Mutating a nanobody against a putative endonuclease

The target is a putative endonuclease from Bacteroidota: MKEYYVYILKCKDGSYYTGITNDMDRRLWEHREGINVKCYTYRRRPVELVYFETFIDVNQAIAFEKQVKGGQEKESSYY

The starting binder is a nanobody (VHH): QVQLQESGGGLVQSGGSLRLSCAASRNIEDLATVGWYRQAPGNQRELVASINSNGFAQYVDSVKGRFTISRDIAENTVYLQMNSLNPEDTAVYYCKGSALANGDVRSYWGKGTQVTVSS

Predicted starting complex, target first:
């Protein structure tokens, strides 16, 4: 049984990236090392993990990720 | 560094109940999530239930309606109330805490407590 993570990275330019993964260690490594040059975070490194939440149910993780992304502009005004 | 210590395991007959405790060495509010895992002999350790910093509880299907995870912030303790136990619940139960530390996820494991359910 795998855990799912919804996480928020703070980017170099002050923007935020929200993602979902079932392997948080590998995904953080990928962001930091710039493995995917097309990723939003590639040109905005270094990135900082500032929040995460764990889920057992992938559907709840996806729903939460959508909720966080839908509210990102509002949360950015608080940060 | 967080130390986690489980207690409350033991031998119980099928249909019985146990309450497990996971005591933390410092504020459990500093943990983004605390989860209970279990490992039966010859099997991989599997997630059973978790509770996040907002108090949101989650369960795997096999324990829904029988197990309840909760926390007591004042006592720095997370509980797993296990009701209607059956022999398939027999395992070593582990507490895991995860925290955000210096931009990384850091995880802490307890040593485990044995739960044995006899038929």
């Amino acid at each position: 049984m795998k855990e799912y993570y919804v996480y928020i990275l703070k980017c170099k330019d002050g923007s935020y990236y929200t993602g979902i993964t079932n392997d948080m260690d590998r995904r953080l490594w990928e962001h930091r090392e710039g493995i995917n040059v097309k990723c939003y975070t590639y040109r905005r490194r270094p990135v900082e993990l500032v929040y995460f939440e764990t889920f057992i149910d992938v559907n709840q993780a996806i729903a939460f990720e959508k909720q966080v992304k839908g509210g990102q502009e509002k949360e950015s005004s608080y940060y | 560094q967080v130390q986690l210590q489980e207690s409350g395991g033991g031998l119980v007959q099928s249909g019985g109940s146990l309450r497990l405790s996971c005591a933390a060495s410092r504020n459990i509010e500093d943990l983004a999530t605390v989860g209970w895992y279990r490992q039966a002999p010859g099997n991989q350790r599997e997630l059973v239930a978790s509770i996040n910093s907002n108090g949101f509880a989650q369960y795997v299907d096999s324990v829904k309606g029988r197990f309840t995870i909760s926390r007591d912030i004042a006592e720095n303790t997370v509980y797993l109330q296990m009701n209607s136990l059956n022999p398939e619940d027999t395992a070593v139960y582990y507490c895991k805490g995860s925290a955000l530390a210096n931009g990384d996820v850091r995880s802490y494991w307890g040593k485990g407590t044995q739960v044995t359910v006899s038929s």

The site spans the target's strand residues Glu48 to Phe55 and Tyr5, the loop residues Met1, Glu3 and Ile56, and helical residues including Met24, Asp25, Leu28 and Arg32. The nanobody meets it with all three CDR loops and part of its framework. Numbering is sequential along each chain and follows no antibody scheme. All structures and binding effects here are computed estimates that only experiment could confirm.

1. D30L changes Asp30 in the binder's CDR1, which has no lasting contact with the target. Given this mutation, the model expects essentially unaltered binding. Leucine finds no partner either, which probably explains why losing the charge matters so little. The starting design remains the best so far.

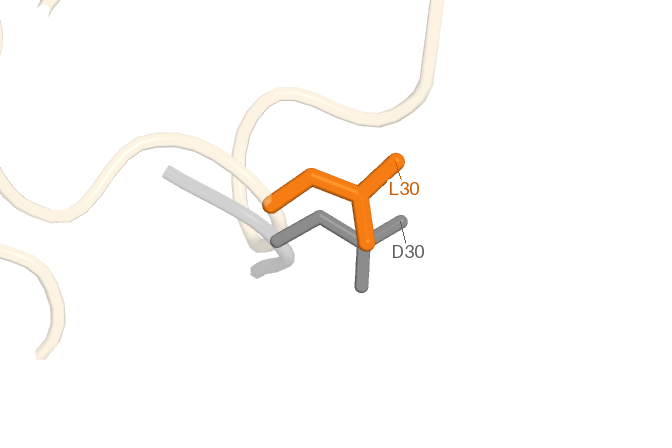
D30L, with the old side chain gray and the new one orange; target residues, blue in these close-ups, are too distant to appear here. Throughout, dashed lines are the polar contacts of just the one model drawn; the description keeps to bonds found in a majority of the models.

2. Y59F removes the hydroxyl from CDR2's Tyr59, which only grazes the target's Ile56. The mutant is predicted to bind with much the same strength. Phenylalanine grazes Ile56 too, so the hydroxyl seems to add little. Tyr59 stays.

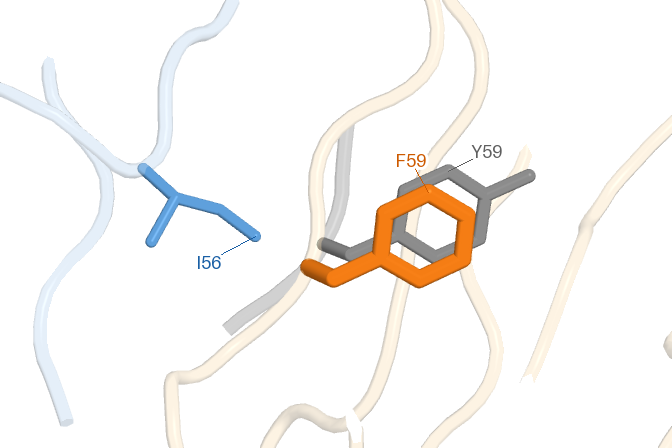
Y59F beside the target's Ile56.

3. V105S alters Val105 in CDR3, which rests against the target's Phe52. The predicted result is a loss relative to the best design so far. Serine still reaches Phe52, the binder's Leu100 gains contact with target Tyr51, and its Gly103 forms a backbone hydrogen bond with target Leu49. These additions apparently cannot offset placing a small polar group against an aromatic ring. Valine is retained.

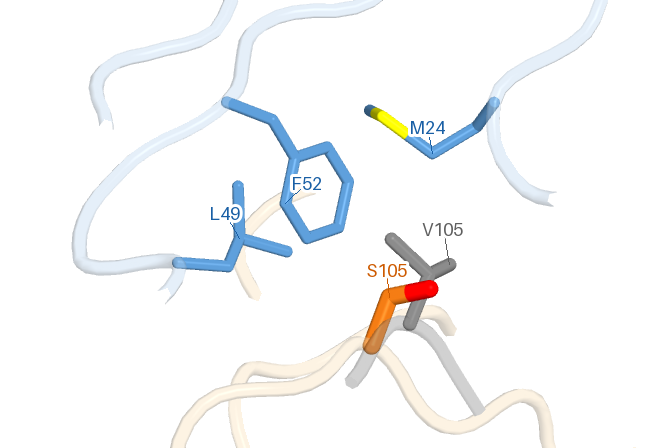
V105S with the target's Met24, Leu49 and Phe52.

4. Q58R replaces Gln58 in CDR2, which hydrogen-bonds to the target backbone at Thr54 and Ile56 and lies against Phe55 and Ile56. Relative to the best design so far, this mutant probably binds worse. The model cannot place it reliably, so its contacts are unknown. Plausibly, the longer, charged arginine cannot reproduce the amide's fit to the backbone. Gln58 stays.

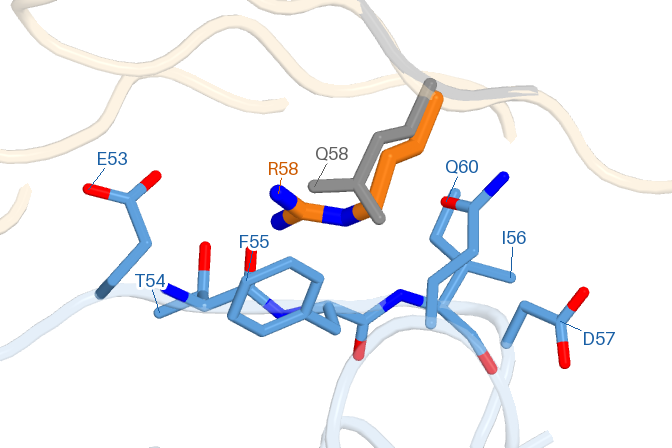
Q58R laid onto the earlier design's pose, with target residues Glu53 to Asp57 and Gln60.

5. D104G removes the side chain of CDR3's Asp104, which forms a salt bridge with the target's Arg32. The binder is now expected to bind about as before. Glycine merely brushes target Leu28 and Leu49. The bridge may be worth little, as is common when water competes for both charges, but the mutation is not adopted.

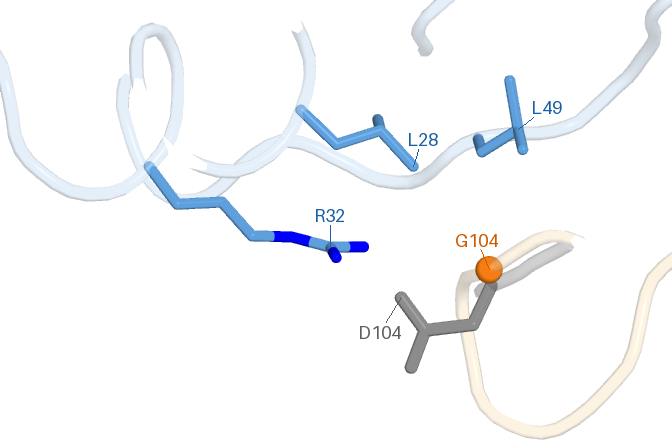
D104G with the target's Leu28, Arg32 and Leu49.

6. Q58V returns to the binder's Gln58 and its hydrogen bonds to the backbone of target Thr54 and Ile56. In the model, the mutation appears severely detrimental to binding. Again no trustworthy pose emerges. Valine is short and has no side-chain hydrogen-bonding group; taken with arginine, it suggests that glutamine's reach and amide both matter. Glutamine is kept.

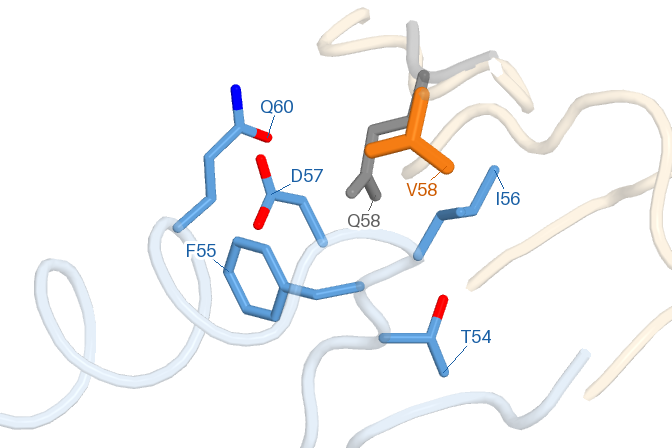
Q58V laid onto the earlier design's pose, with target residues Thr54 to Asp57 and Gln60.

7. A99L enlarges Ala99 in CDR3, which makes only slight contact with the target's Phe52. Given leucine here, the model expects binding to be about the same. The contact remains slight, suggesting that the extra bulk points away from the target. Ala99 stays.

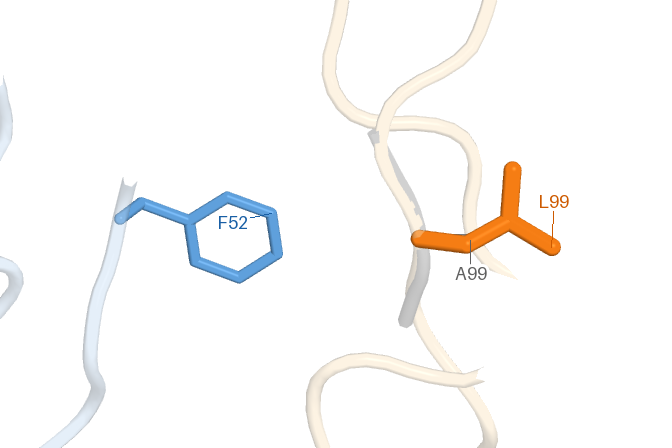
A99L near the target's Phe52.

8. T33V swaps a hydroxyl for a methyl on CDR1's Thr33, which lightly touches the target's Phe52 and Thr54. Bearing this mutation, the binder is predicted to bind more strongly. Valine makes the same light contacts, so they do not explain the gain, though a nonpolar group of the same shape may sit better near Phe52. This mutant becomes the best design so far.

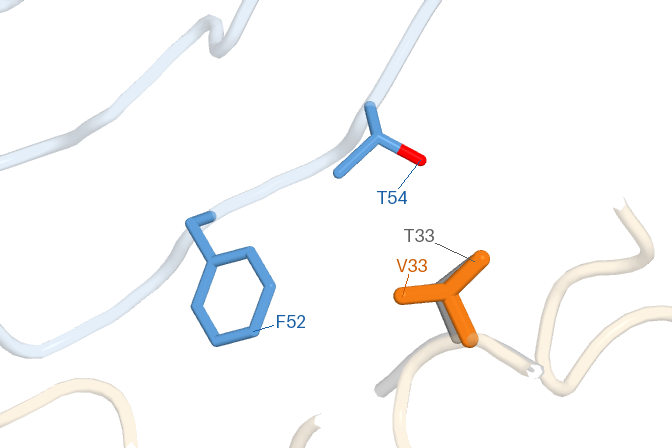
T33V with the target's Phe52 and Thr54.

9. S98R changes Ser98 in CDR3, which lies against the target's Phe52. The computed result is a loss of binding. Arginine keeps that contact, hydrogen-bonds to target Tyr5 and forms a salt bridge with Asp25, while the backbone bond from binder Gly103 to target Leu49 appears. However, the binder's Lys96 loses its salt bridge with target Glu3. The new bonds may not repay that loss and the cost of accommodating a long, charged side chain. Ser98 stays.

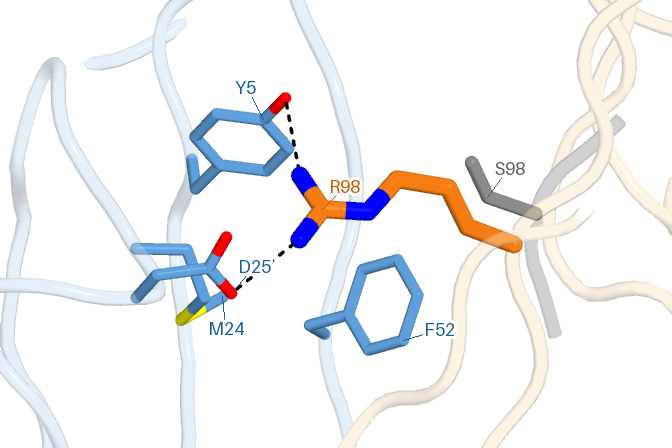
S98R with the target's Tyr5, Met24, Asp25 and Phe52.

10. S50G trims CDR2's Ser50, which just reaches the target's Ile56. Relative to the best design so far, the mutant is expected to bind worse. Glycine retains the faint contact, so the cause is unclear; it may loosen the binder's strand or leave a small gap. Serine is retained.

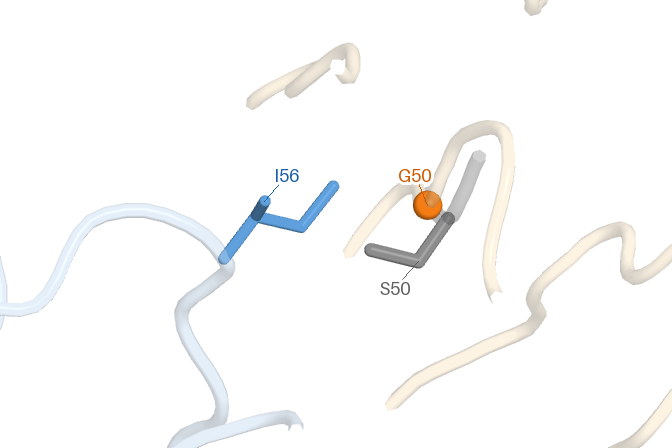
S50G beside the target's Ile56.

11. V105F revisits the binder's Val105, which rests against target Phe52. The binder is now predicted to bind more readily. The ring contacts target Tyr5, Met24 and Asp25 as well as Phe52. Binder Leu100 also reaches Tyr51, and Gly103 bonds to the Leu49 backbone, but both happened with serine too. The likelier source of the gain is therefore the ring covering a largely hydrophobic patch. V105F is carried forward alongside T33V.

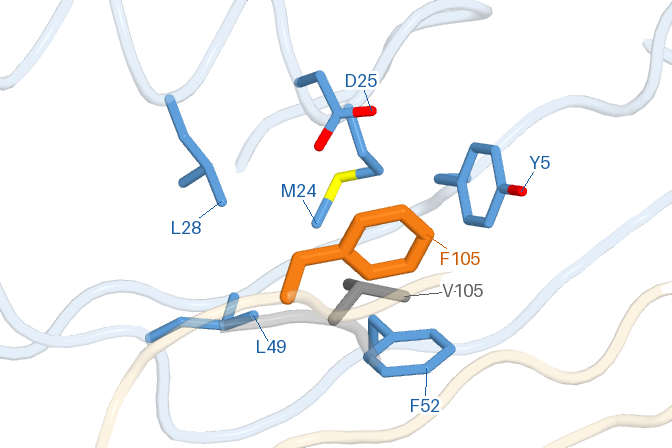
V105F with the target's Tyr5, Met24, Asp25, Leu28, Leu49 and Phe52.

12. L100I alters CDR3's Leu100, which lies along the target strand from Leu49 to Phe52. The mutation appears beneficial to binding in the model. Isoleucine touches the same four residues, but its surroundings shift: binder Val33 settles against Phe52, Phe105 trades target Asp25 for Leu49, and framework Leu47 loses contact with target Glu3. Branching at the beta carbon may favor an extended backbone and tighten the hydrophobic fit. L100I joins the best design so far.

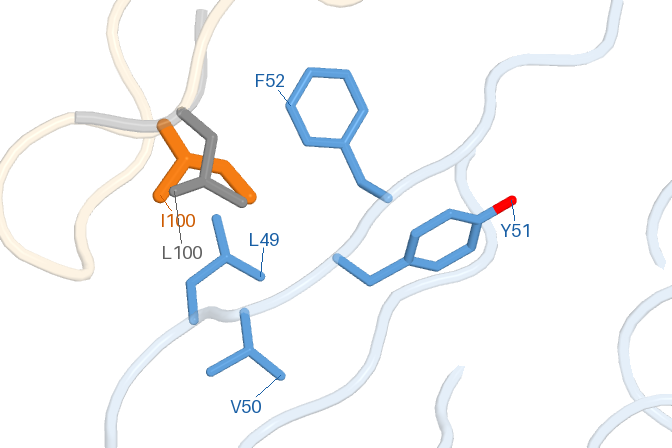
L100I with the target's Leu49, Val50, Tyr51 and Phe52.

13. I100V shortens the binder's new Ile100, which contacts target Leu49 through Phe52. Given valine, the model expects roughly unaltered binding. The contact with Tyr51 disappears while the other three persist, consistent with beta branching mattering more than the extra carbon. Isoleucine stays.

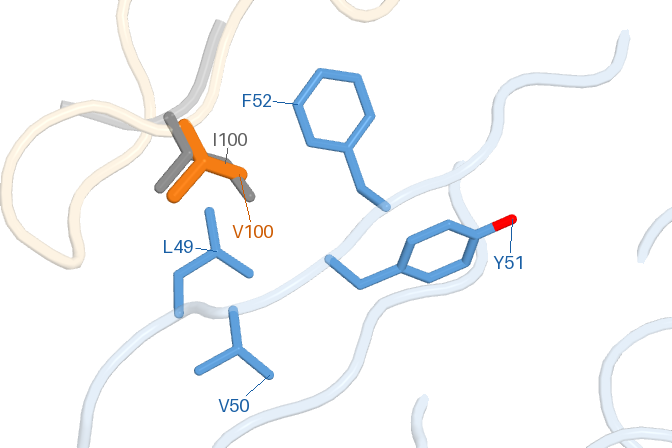
I100V with the target's Leu49, Val50, Tyr51 and Phe52.

14. G103D adds a side chain to CDR3's Gly103, whose backbone hydrogen-bonds to the target's Arg32 and to the backbone of Leu49. The mutant is predicted to bind less strongly. Both bonds survive, but aspartate presses against the like-charged target Glu48, and binder Phe105 loses contact with Leu49. Repulsion, crowding or both could be responsible. Glycine is kept.

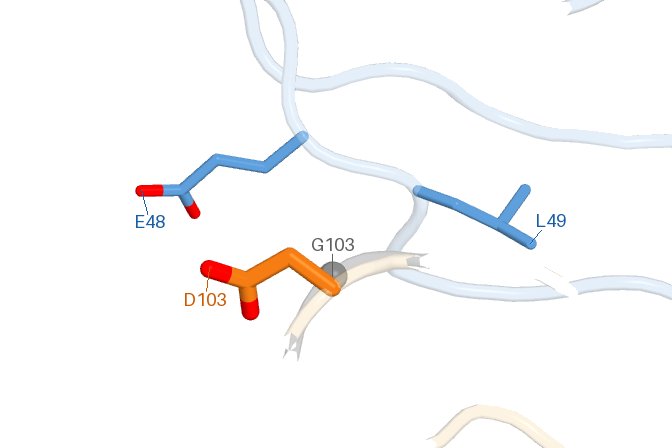
G103D with the target's Glu48 and Leu49.

15. G103L puts an uncharged side chain on the same glycine, with its backbone bonds to target Arg32 and Leu49. The predicted result is a loss against the best design so far. Leucine preserves the bonds and also lies against Glu48. Charge alone thus cannot explain both mutants; the position probably has little room or needs a backbone shape that glycine adopts easily. Gly103 stays.

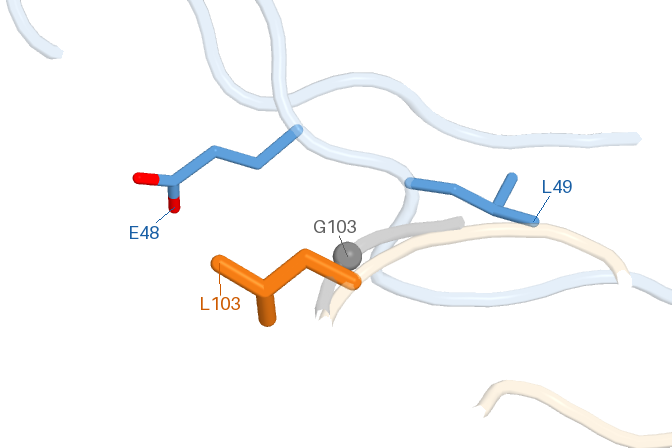
G103L with the target's Glu48 and Leu49.

16. N52G removes the side chain of CDR2's Asn52, which touches and hydrogen-bonds to the target's Glu53. Relative to the best design so far, the computed binding is worse. Glycine holds no persistent contact, so the lost amide, a natural donor to a carboxylate, is the likely cause. Asparagine is retained.

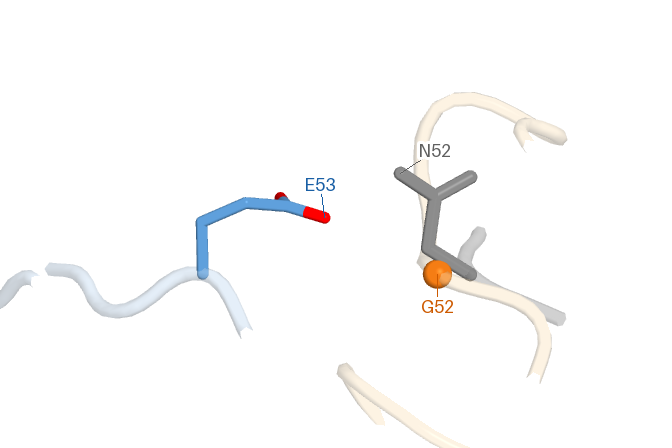
N52G near the target's Glu53.

17. A99P changes the binder's Ala99, on the fringe of target Phe52. The binder is now predicted to bind far less readily. Proline makes no stable contact, binder Ser98 leaves Phe52, Phe105 slips from Leu49 back to Asp25, and Leu47 regains target Glu3. Since leucine was tolerated earlier, proline's constrained backbone and missing amide hydrogen, which could distort CDR3, are likelier causes than size. Ala99 stays.

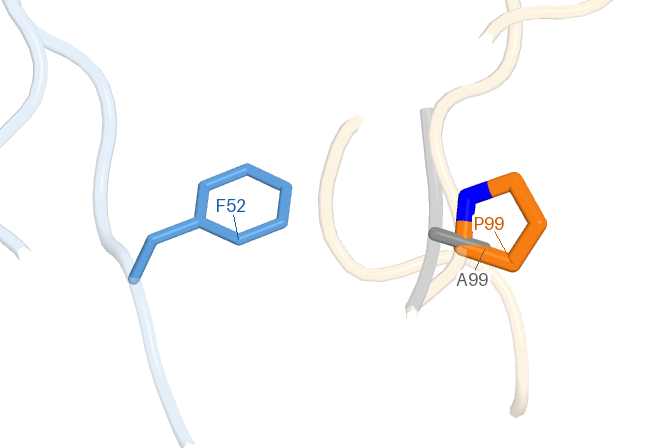
A99P near the target's Phe52.

The best design overall carries T33V, L100I and V105F. It has a confidently modelled interface and is predicted to bind far better than the start: QVQLQESGGGLVQSGGSLRLSCAASRNIEDLAVVGWYRQAPGNQRELVASINSNGFAQYVDSVKGRFTISRDIAENTVYLQMNSLNPEDTAVYYCKGSAIANGDFRSYWGKGTQVTVSS

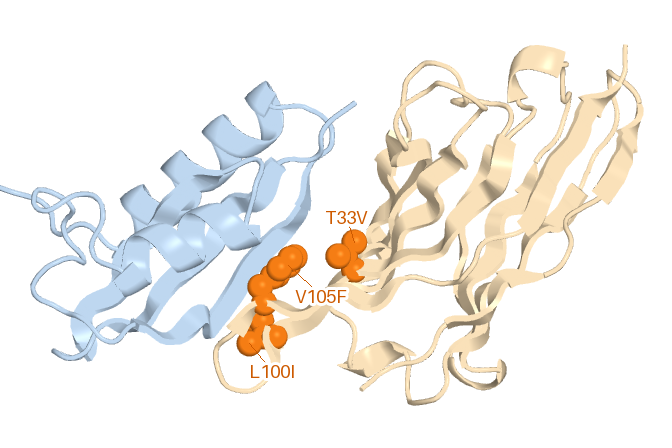
The final complex, with the target pale blue, the binder pale orange and the side chains that differ from the start as orange spheres.

The predictions favor a hydrophobic center around the target's Phe52, supplied by the binder's Ala32, Val33, Ile100 and Phe105, with a small Ser98 alongside. Position 105 does best with an aromatic ring that also reaches target Tyr5, Met24 and Leu49, and position 100 with a beta-branched side chain along the strand.

Around this center, they favor keeping the binder's amides: Gln58 for the target backbone at Thr54 and Ile56, and Asn52 for Glu53. Gly103 bonds through its backbone and does best without a side chain. Binder Tyr37 and Lys96 engage target Glu3, and Leu47 and Val60 cover Ile56, though none was mutated. Positions 30, 59 and 104 tolerate the replacements tried.

The changes to avoid, by these predictions, are serine at 105, arginine at 98, arginine or valine at 58, glycine at 50 or 52, added bulk at 103 and proline at 99. Extra polar bonds alone do not ensure a predicted gain; this target seems to reward close nonpolar fit with its existing hydrogen bonds left intact.